Student: The target is a dinitrogenase iron-molybdenum cofactor biosynthesis domain-containing protein from Bacteroidales.

Target sequence: MYRIAIASSNGENVDLHFAQAASFLIYEITKDGVDFIDDRPVVLPEKEHVHNEENMDAVIELLNDCVAVFVLKIGMRSSRQLYARGLKSFEVSYPLHHIFRTLVDNLQRGKIKVL

Starting nanobody, numbered sequentially: QVQLQESGGGLVQAGGSLRLSCAASGGTSSIYAMGWFRQAPGKEREFVAASDWILYVRYYADSVRGRFTISRDNAKNTVYLEMNSLKPEDTAVYYCAATLGSSRKILAVEGIDFWGQGTQVTVSS

A model of the two together, with the target as the first chain:
Amino acid sequence: MYRIAIASSNGENVDLHFAQAASFLIYEITKDGVDFIDDRPVVLPEKEHVHNEENMDAVIELLNDCVAVFVLKIGMRSSRQLYARGLKSFEVSYPLHHIFRTLVDNLQRGKIKVL
Amino acid sequence: QVQLQESGGGLVQAGGSLRLSCAASGGTSSIYAMGWFRQAPGKEREFVAASDWILYVRYYADSVRGRFTISRDNAKNTVYLEMNSLKPEDTAVYYCAATLGSSRKILAVEGIDFWGQGTQVTVSS
């Protein structure tokens, strides 16, 4: 089993750009289905007057138990920074149920990869 | 309109198990999620567990995670709550709940559109 983060305003669709997501929804993917874990707000350090790279450090720390993040859009630099720290990013616009069905099916088939 | 019928409550010793059932009838095609709340005497009604009908995601209160399991039977429009390792603190009236809104509305009393009558669960020490 593994955890993923979703940038969603409504819990039904991936509809938020990575840099503009105020929070991430955390789900645990198991062979038996999907468990909701929590809704994690992005809290920036008060002393940082920062562009996206320092927001990146906050997000990486926030999502340190996740293997992947699903967003509507993410910049190439941000995606590379996440990847270097073990967090894969995926740009998708499909409903969450499609993502969850695919991920659970992959685990049931013995595939450890997220996608 | 949607009607919710609970069953399976009762008296059990600490460490024991119970299985609650809630069958939905009426306009069930509009249900996004179903689940369970509970209310102990003198306390506010609190979320226990839920399953959404759309995303097939399970939700648990921290106090029951790992002890309680929610499941569903789509053909019967029914949710089940298997309660294991029961504690006296689990003593409450358990209410089936359903929401027509987004699945996450099931997590709070304010988001519930339909309630069952409740079933008593009593855990003796």

All structures and binding outcomes here are computed predictions, with no experiments behind them.

In the first round, do the nanobody edits Val57Phe and Tyr59Met reduce affinity?

Tutor: Yes, predicted affinity falls sharply. In CDR2, Val57 nestles against the target's Tyr27, Val34, Phe36 and Phe100, while Tyr59 rests on Phe36. The variant has no reliable pose. Phenylalanine may overcrowd that hydrophobic patch, but either edit could be responsible.

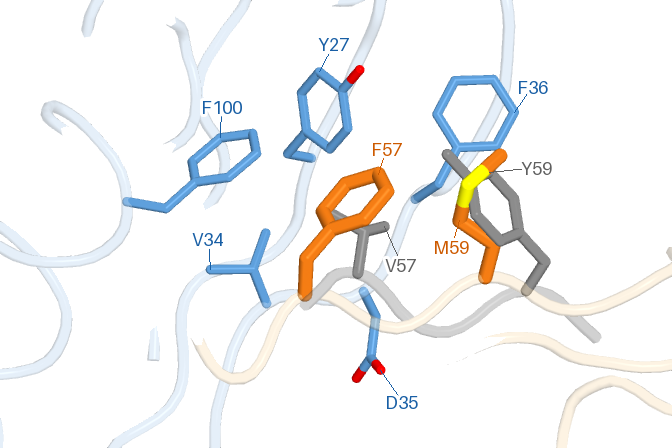
Val57Phe and Tyr59Met near target Tyr27, Val34, Phe36 and Phe100, with old side chains gray, new ones orange and target residues blue. Dashes in these pictures mark polar contacts in a single prediction; the description keeps to bonds found in a majority of the models.

Student: What do Arg58Thr and Tyr59Arg do to binding?

Tutor: They greatly weaken predicted binding. Arg58 forms backbone-to-backbone hydrogen bonds with target Val34 and Phe36, plus a salt bridge with Asp35. Threonine cannot supply that charge, and position 59 loses its ring too. No convincing pose emerges.

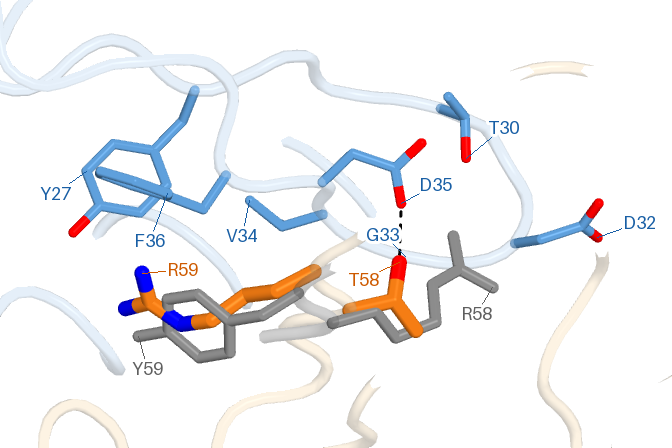
Arg58Thr and Tyr59Arg near target Val34, Asp35 and Phe36.

Student: Do Tyr59Ser and Ser103Asn leave affinity intact?

Tutor: No, predicted affinity drops. Ser59 still meets target Phe36, though presumably with less surface than a ring offers. In CDR3, position 103 merely trades a faint contact with target Glu12 for one with Gly11.

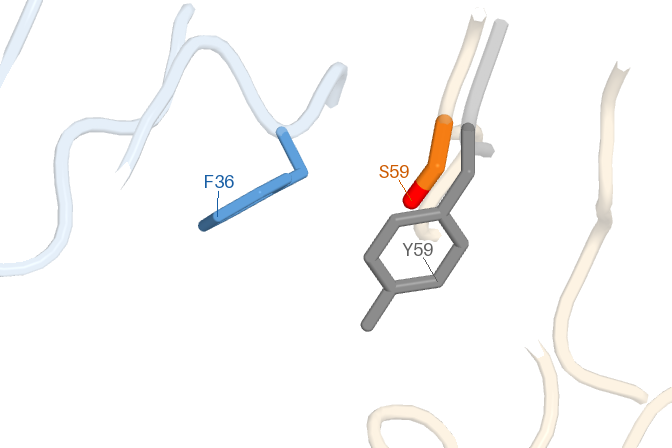
Tyr59Ser beside target Phe36.

Student: True or false: Leu55Ile and Ser103Gly change binding very little.

Tutor: True, as modelled, and the baseline stays. Leu55 lies against the target's helical Leu96 and His97; isoleucine keeps only His97. Gly103 gives up serine's brush with Glu12. Both losses seem tolerable.

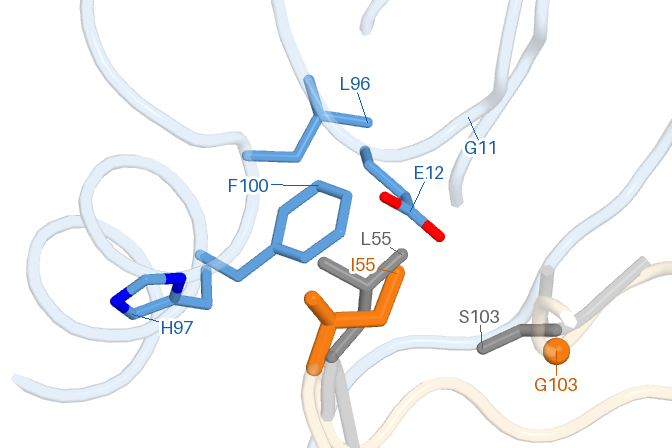
Leu55Ile and Ser103Gly with target Gly11, Glu12, Leu96 and His97.

Student: Do Tyr56Arg and Arg104Phe leave binding unchanged?

Tutor: No, predicted binding goes up, and this becomes the baseline. Position 104 exchanges a salt bridge with target Asp39 for packing against Gly11, Leu25 and Phe36. Neighboring Ser103 gains packing on Gly11 and hydrogen bonds to Gly11 and Glu12. Position 56 only grazes Val34 either way, so burying the new ring is the likelier cause, though it isn't tested alone.

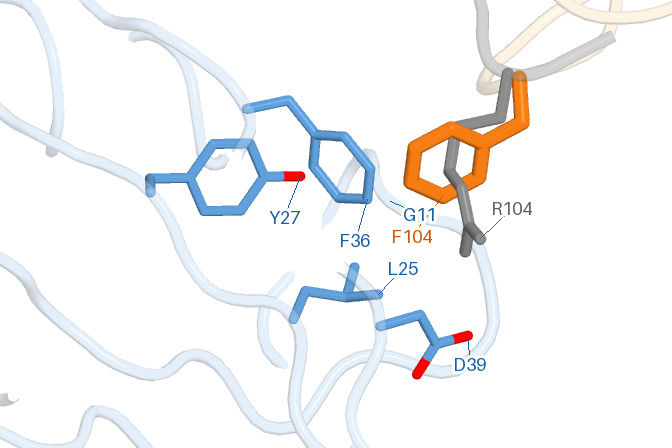
Arg104Phe with target Gly11, Leu25, Phe36 and Asp39.

Student: How would binding shift with Tyr32Arg and Ser102Ala?

Tutor: It is expected to strengthen, so both edits are carried forward. In CDR1, Tyr32 hardly reaches target Glu12, whereas Arg32 forms a salt bridge with it. Ala102 surrenders serine's hydrogen bond to that glutamate. The charge pair plausibly outweighs the loss.

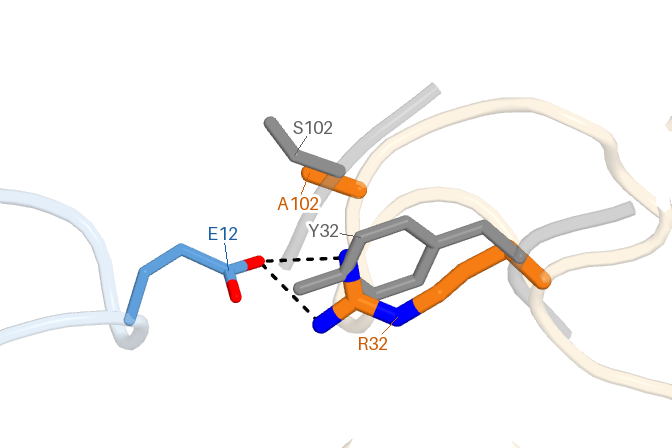
Tyr32Arg and Ser102Ala around target Glu12.

Student: Do Arg32Tyr and Ser103Asn reduce affinity?

Tutor: Yes, steeply, in the prediction. The salt bridge to target Glu12 becomes a hydrogen bond from neutral tyrosine. Position 103 swaps light contact with Gly11 and Glu12 for packing on Asn10. Either change could loosen the hold on this target loop.

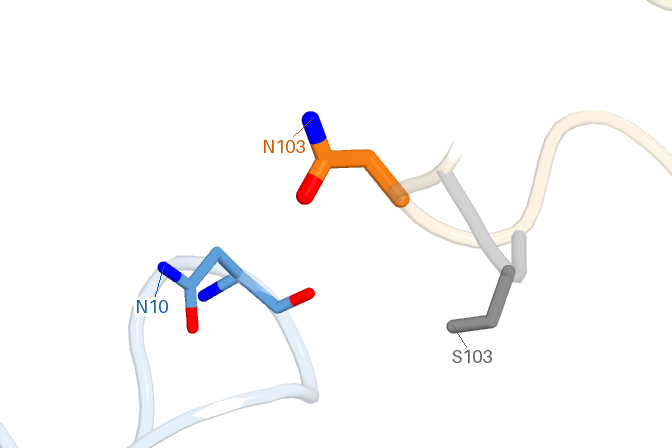
Ser103Asn near target Asn10, with the old binder laid onto the new pose.

Student: What do Val57Gln and Arg58Lys do to binding?

Tutor: They weaken predicted binding severely, leaving no trustworthy pose. Glutamine brings a polar amide to valine's hydrophobic patch. In this baseline, Arg58 also reaches target Thr30 and Asp32 besides Asp35; lysine keeps the charge but may not reproduce that network.

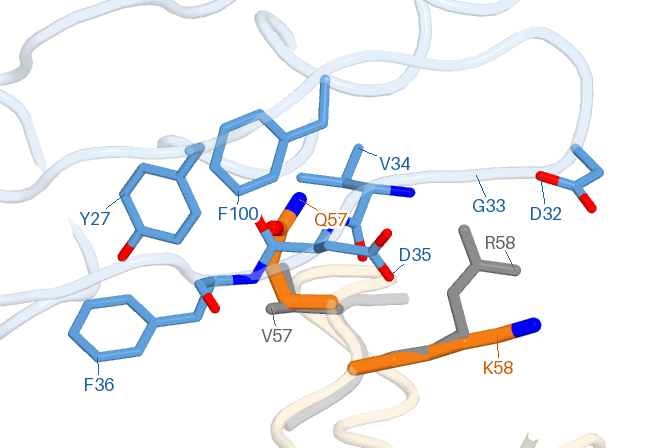
Val57Gln and Arg58Lys laid onto the earlier design's pose, near target Tyr27, Asp32, Val34, Asp35, Phe36 and Phe100.

Student: Does Ser103Ala leave affinity intact?

Tutor: Predicted affinity actually increases, giving a new baseline. Serine only skims target Gly11 and Glu12 at this stage. Alanine packs against both, and its backbone hydrogen-bonds to Glu12. This lone edit suggests that a small nonpolar side chain lets the two loops settle together.

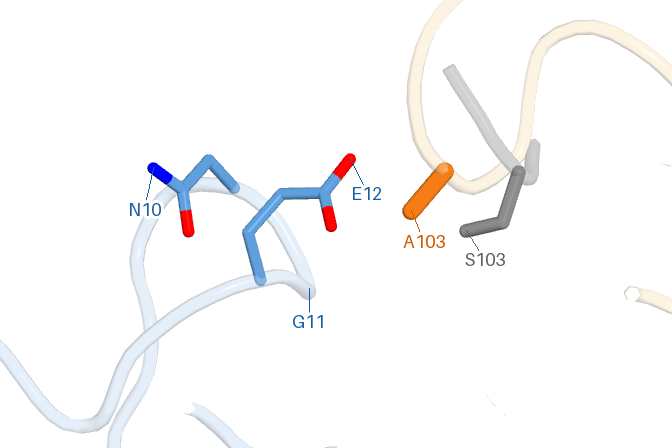
Ser103Ala beside target Asn10, Gly11 and Glu12.

Student: True or false: Leu55His and Phe104Val change binding very little.

Tutor: False; modelled binding deteriorates badly. His55 keeps target His97 but exchanges Leu96 for Phe100. Val104 loses phenylalanine's packing on Gly11, Leu25 and Phe36, and just brushes Asn10. Ala103's packing goes too, although Ala102 now leans on Glu12. Valine is probably too short to anchor CDR3.

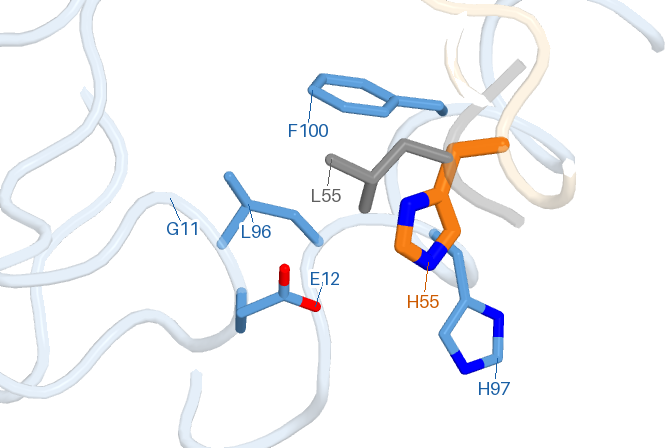
Leu55His with target Leu96, His97 and Phe100.

Student: Do Ala102Ser and Phe104Leu leave binding unchanged?

Tutor: No, predicted binding goes far down. Ser102 only skims target Asn10 and Glu12, without its earlier hydrogen bond. Leu104 retains just Leu25, and Ala103 again loses its packing. Framework Arg65 gains a hydrogen bond to target Ile37's backbone, apparently too little to compensate. Hydrophobicity alone seems insufficient at 104.

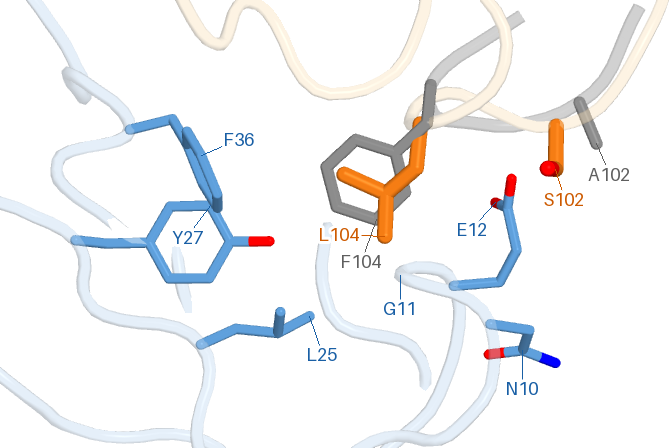
Phe104Leu and Ala102Ser with target Gly11, Glu12, Leu25 and Phe36.

Student: How would binding shift with Arg56Ser?

Tutor: It is predicted to stay about the same, so the baseline keeps arginine. Arg56 grazes target Val34 and Arg101; serine grazes only Val34. This position seems peripheral, which supports Phe104 as the source of their earlier joint gain.

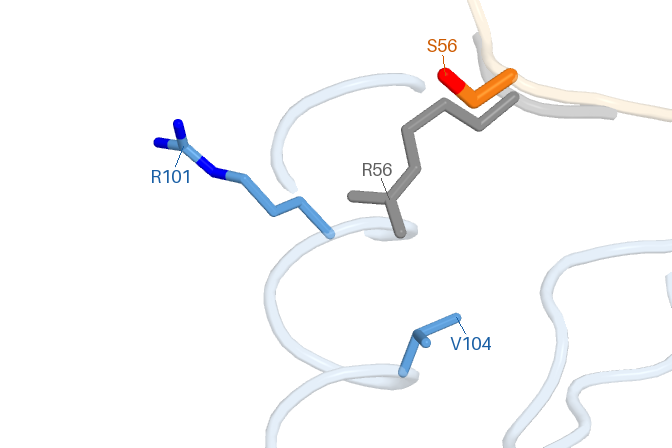
Arg56Ser near the target's Arg101 and Val104.

Student: Does Ala103Lys reduce affinity?

Tutor: Yes, predicted affinity falls. The backbone hydrogen bond to target Glu12 survives, but lysine lies against Asn10 instead of Gly11 and Glu12, and forms no salt bridge. It is probably too long for alanine's snug spot.

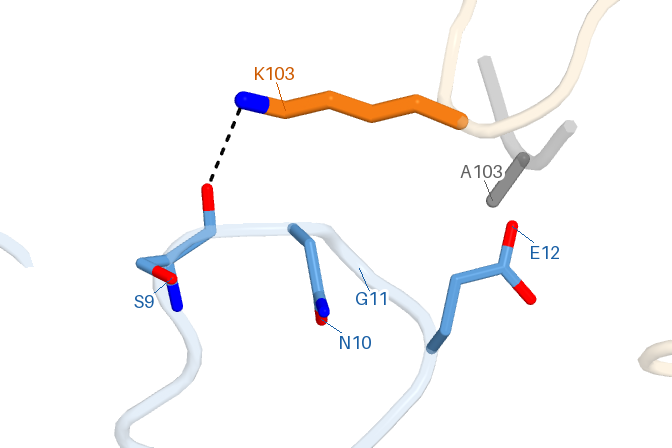
Ala103Lys beside target Asn10, Gly11 and Glu12.

Student: What do Arg58Leu and Ala102Asn do to binding?

Tutor: They weaken it in the prediction. Leu58 preserves the backbone bonds to target Val34 and Phe36 but loses the Asp35 salt bridge. Asn102, like alanine, scarcely meets Glu12, so the missing charge is the likelier cause.

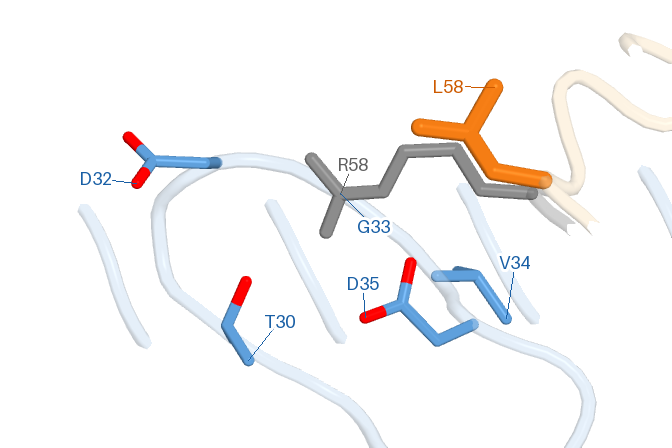
Arg58Leu near target Asp32, Val34 and Asp35.

Student: Do Leu55Val and Arg58Gly leave affinity intact?

Tutor: No, predicted affinity plunges, and the pose is uncertain. Valine shortens the side chain facing target Leu96 and His97. Glycine removes the charge facing Asp35, and its flexibility may unsettle the backbone pairing as well.

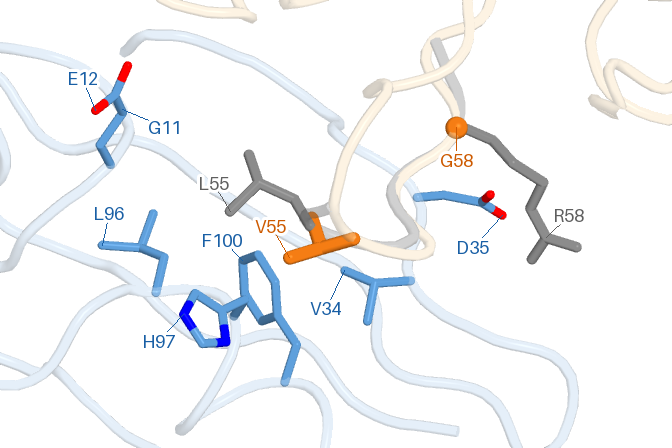
Arg58Gly and Leu55Val with target Val34, Asp35, Leu96 and His97.

Student: True or false: Ala103Tyr and Phe104Tyr change binding very little.

Tutor: False; computed binding deteriorates. Tyr103 keeps target Gly11 but loses Glu12, and Tyr104 makes no lasting contact. The binder's Arg56 also comes close to the like-charged target Arg101. Bulk at 103 or the hydroxyl at 104 could be displacing the loop.

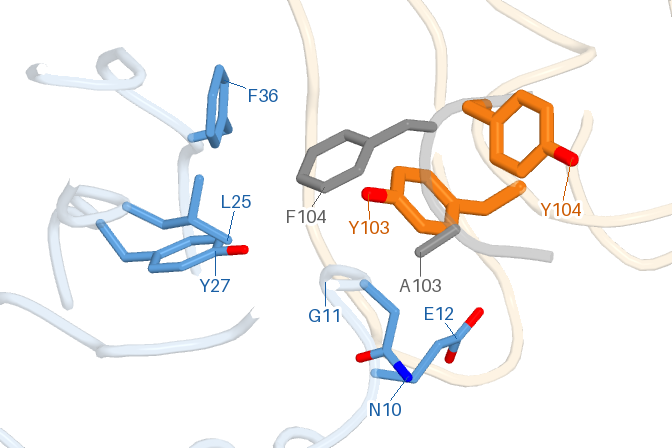
Ala103Tyr and Phe104Tyr with target Gly11, Glu12, Leu25 and Phe36.

Student: Do Arg56Asn and Tyr59Arg leave binding unchanged?

Tutor: No, predicted binding goes down. Asn56 still grazes target Val34, no longer Arg101, and Arg59 still rests on Phe36. Yet Ala103 loses its hold on Gly11 and Glu12, a distant effect the local contacts don't explain. Since 56 tolerates serine, losing Tyr59 is the stronger suspect.

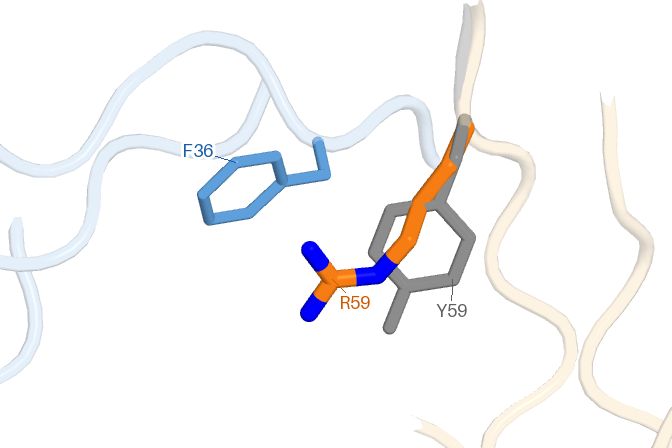
Tyr59Arg beside target Phe36.

Student: Which design comes out best overall?

Tutor: The one carrying Tyr32Arg, Tyr56Arg, Ser102Ala, Ser103Ala and Arg104Phe. It is predicted to bind far better than the starting nanobody, with a confidently modelled interface.

Final sequence: QVQLQESGGGLVQAGGSLRLSCAASGGTSSIRAMGWFRQAPGKEREFVAASDWILRVRYYADSVRGRFTISRDNAKNTVYLEMNSLKPEDTAVYYCAATLGAAFKILAVEGIDFWGQGTQVTVSS

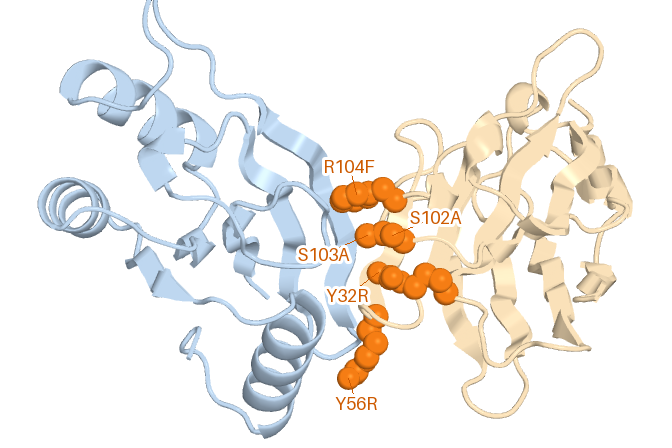
The final complex, with the target pale blue, the binder pale orange and side chains that differ from the start as orange spheres.

Student: What does this target want from a binder?

Tutor: The predictions favor a hold on two neighboring regions. Along the target's strand from Val34 to Phe36, they favor compact, hydrophobic Val57, aromatic Tyr59, and Arg58 pairing backbones while its charge meets Asp35. Leu55 covers the nearby helix, where isoleucine also appears acceptable, and framework Arg65 adds a hydrogen bond to the backbone of target Phe36.

Around the target's Gly11 and Glu12, they favor positive Arg32 for the glutamate, small nonpolar Ala103 against the loop, and Phe104's ring reaching Gly11, Leu25 and Phe36. The binder's positions 56 and 102 make little contact.

They disfavor long or bulky side chains at 103, smaller aliphatic residues or tyrosine at 104, losing arginine at 32 or 58, and replacing Val57 or Tyr59. Most of these lessons rest on paired edits; only alanine's predicted advantage at 103 and the tolerance for serine at 56 come from single ones.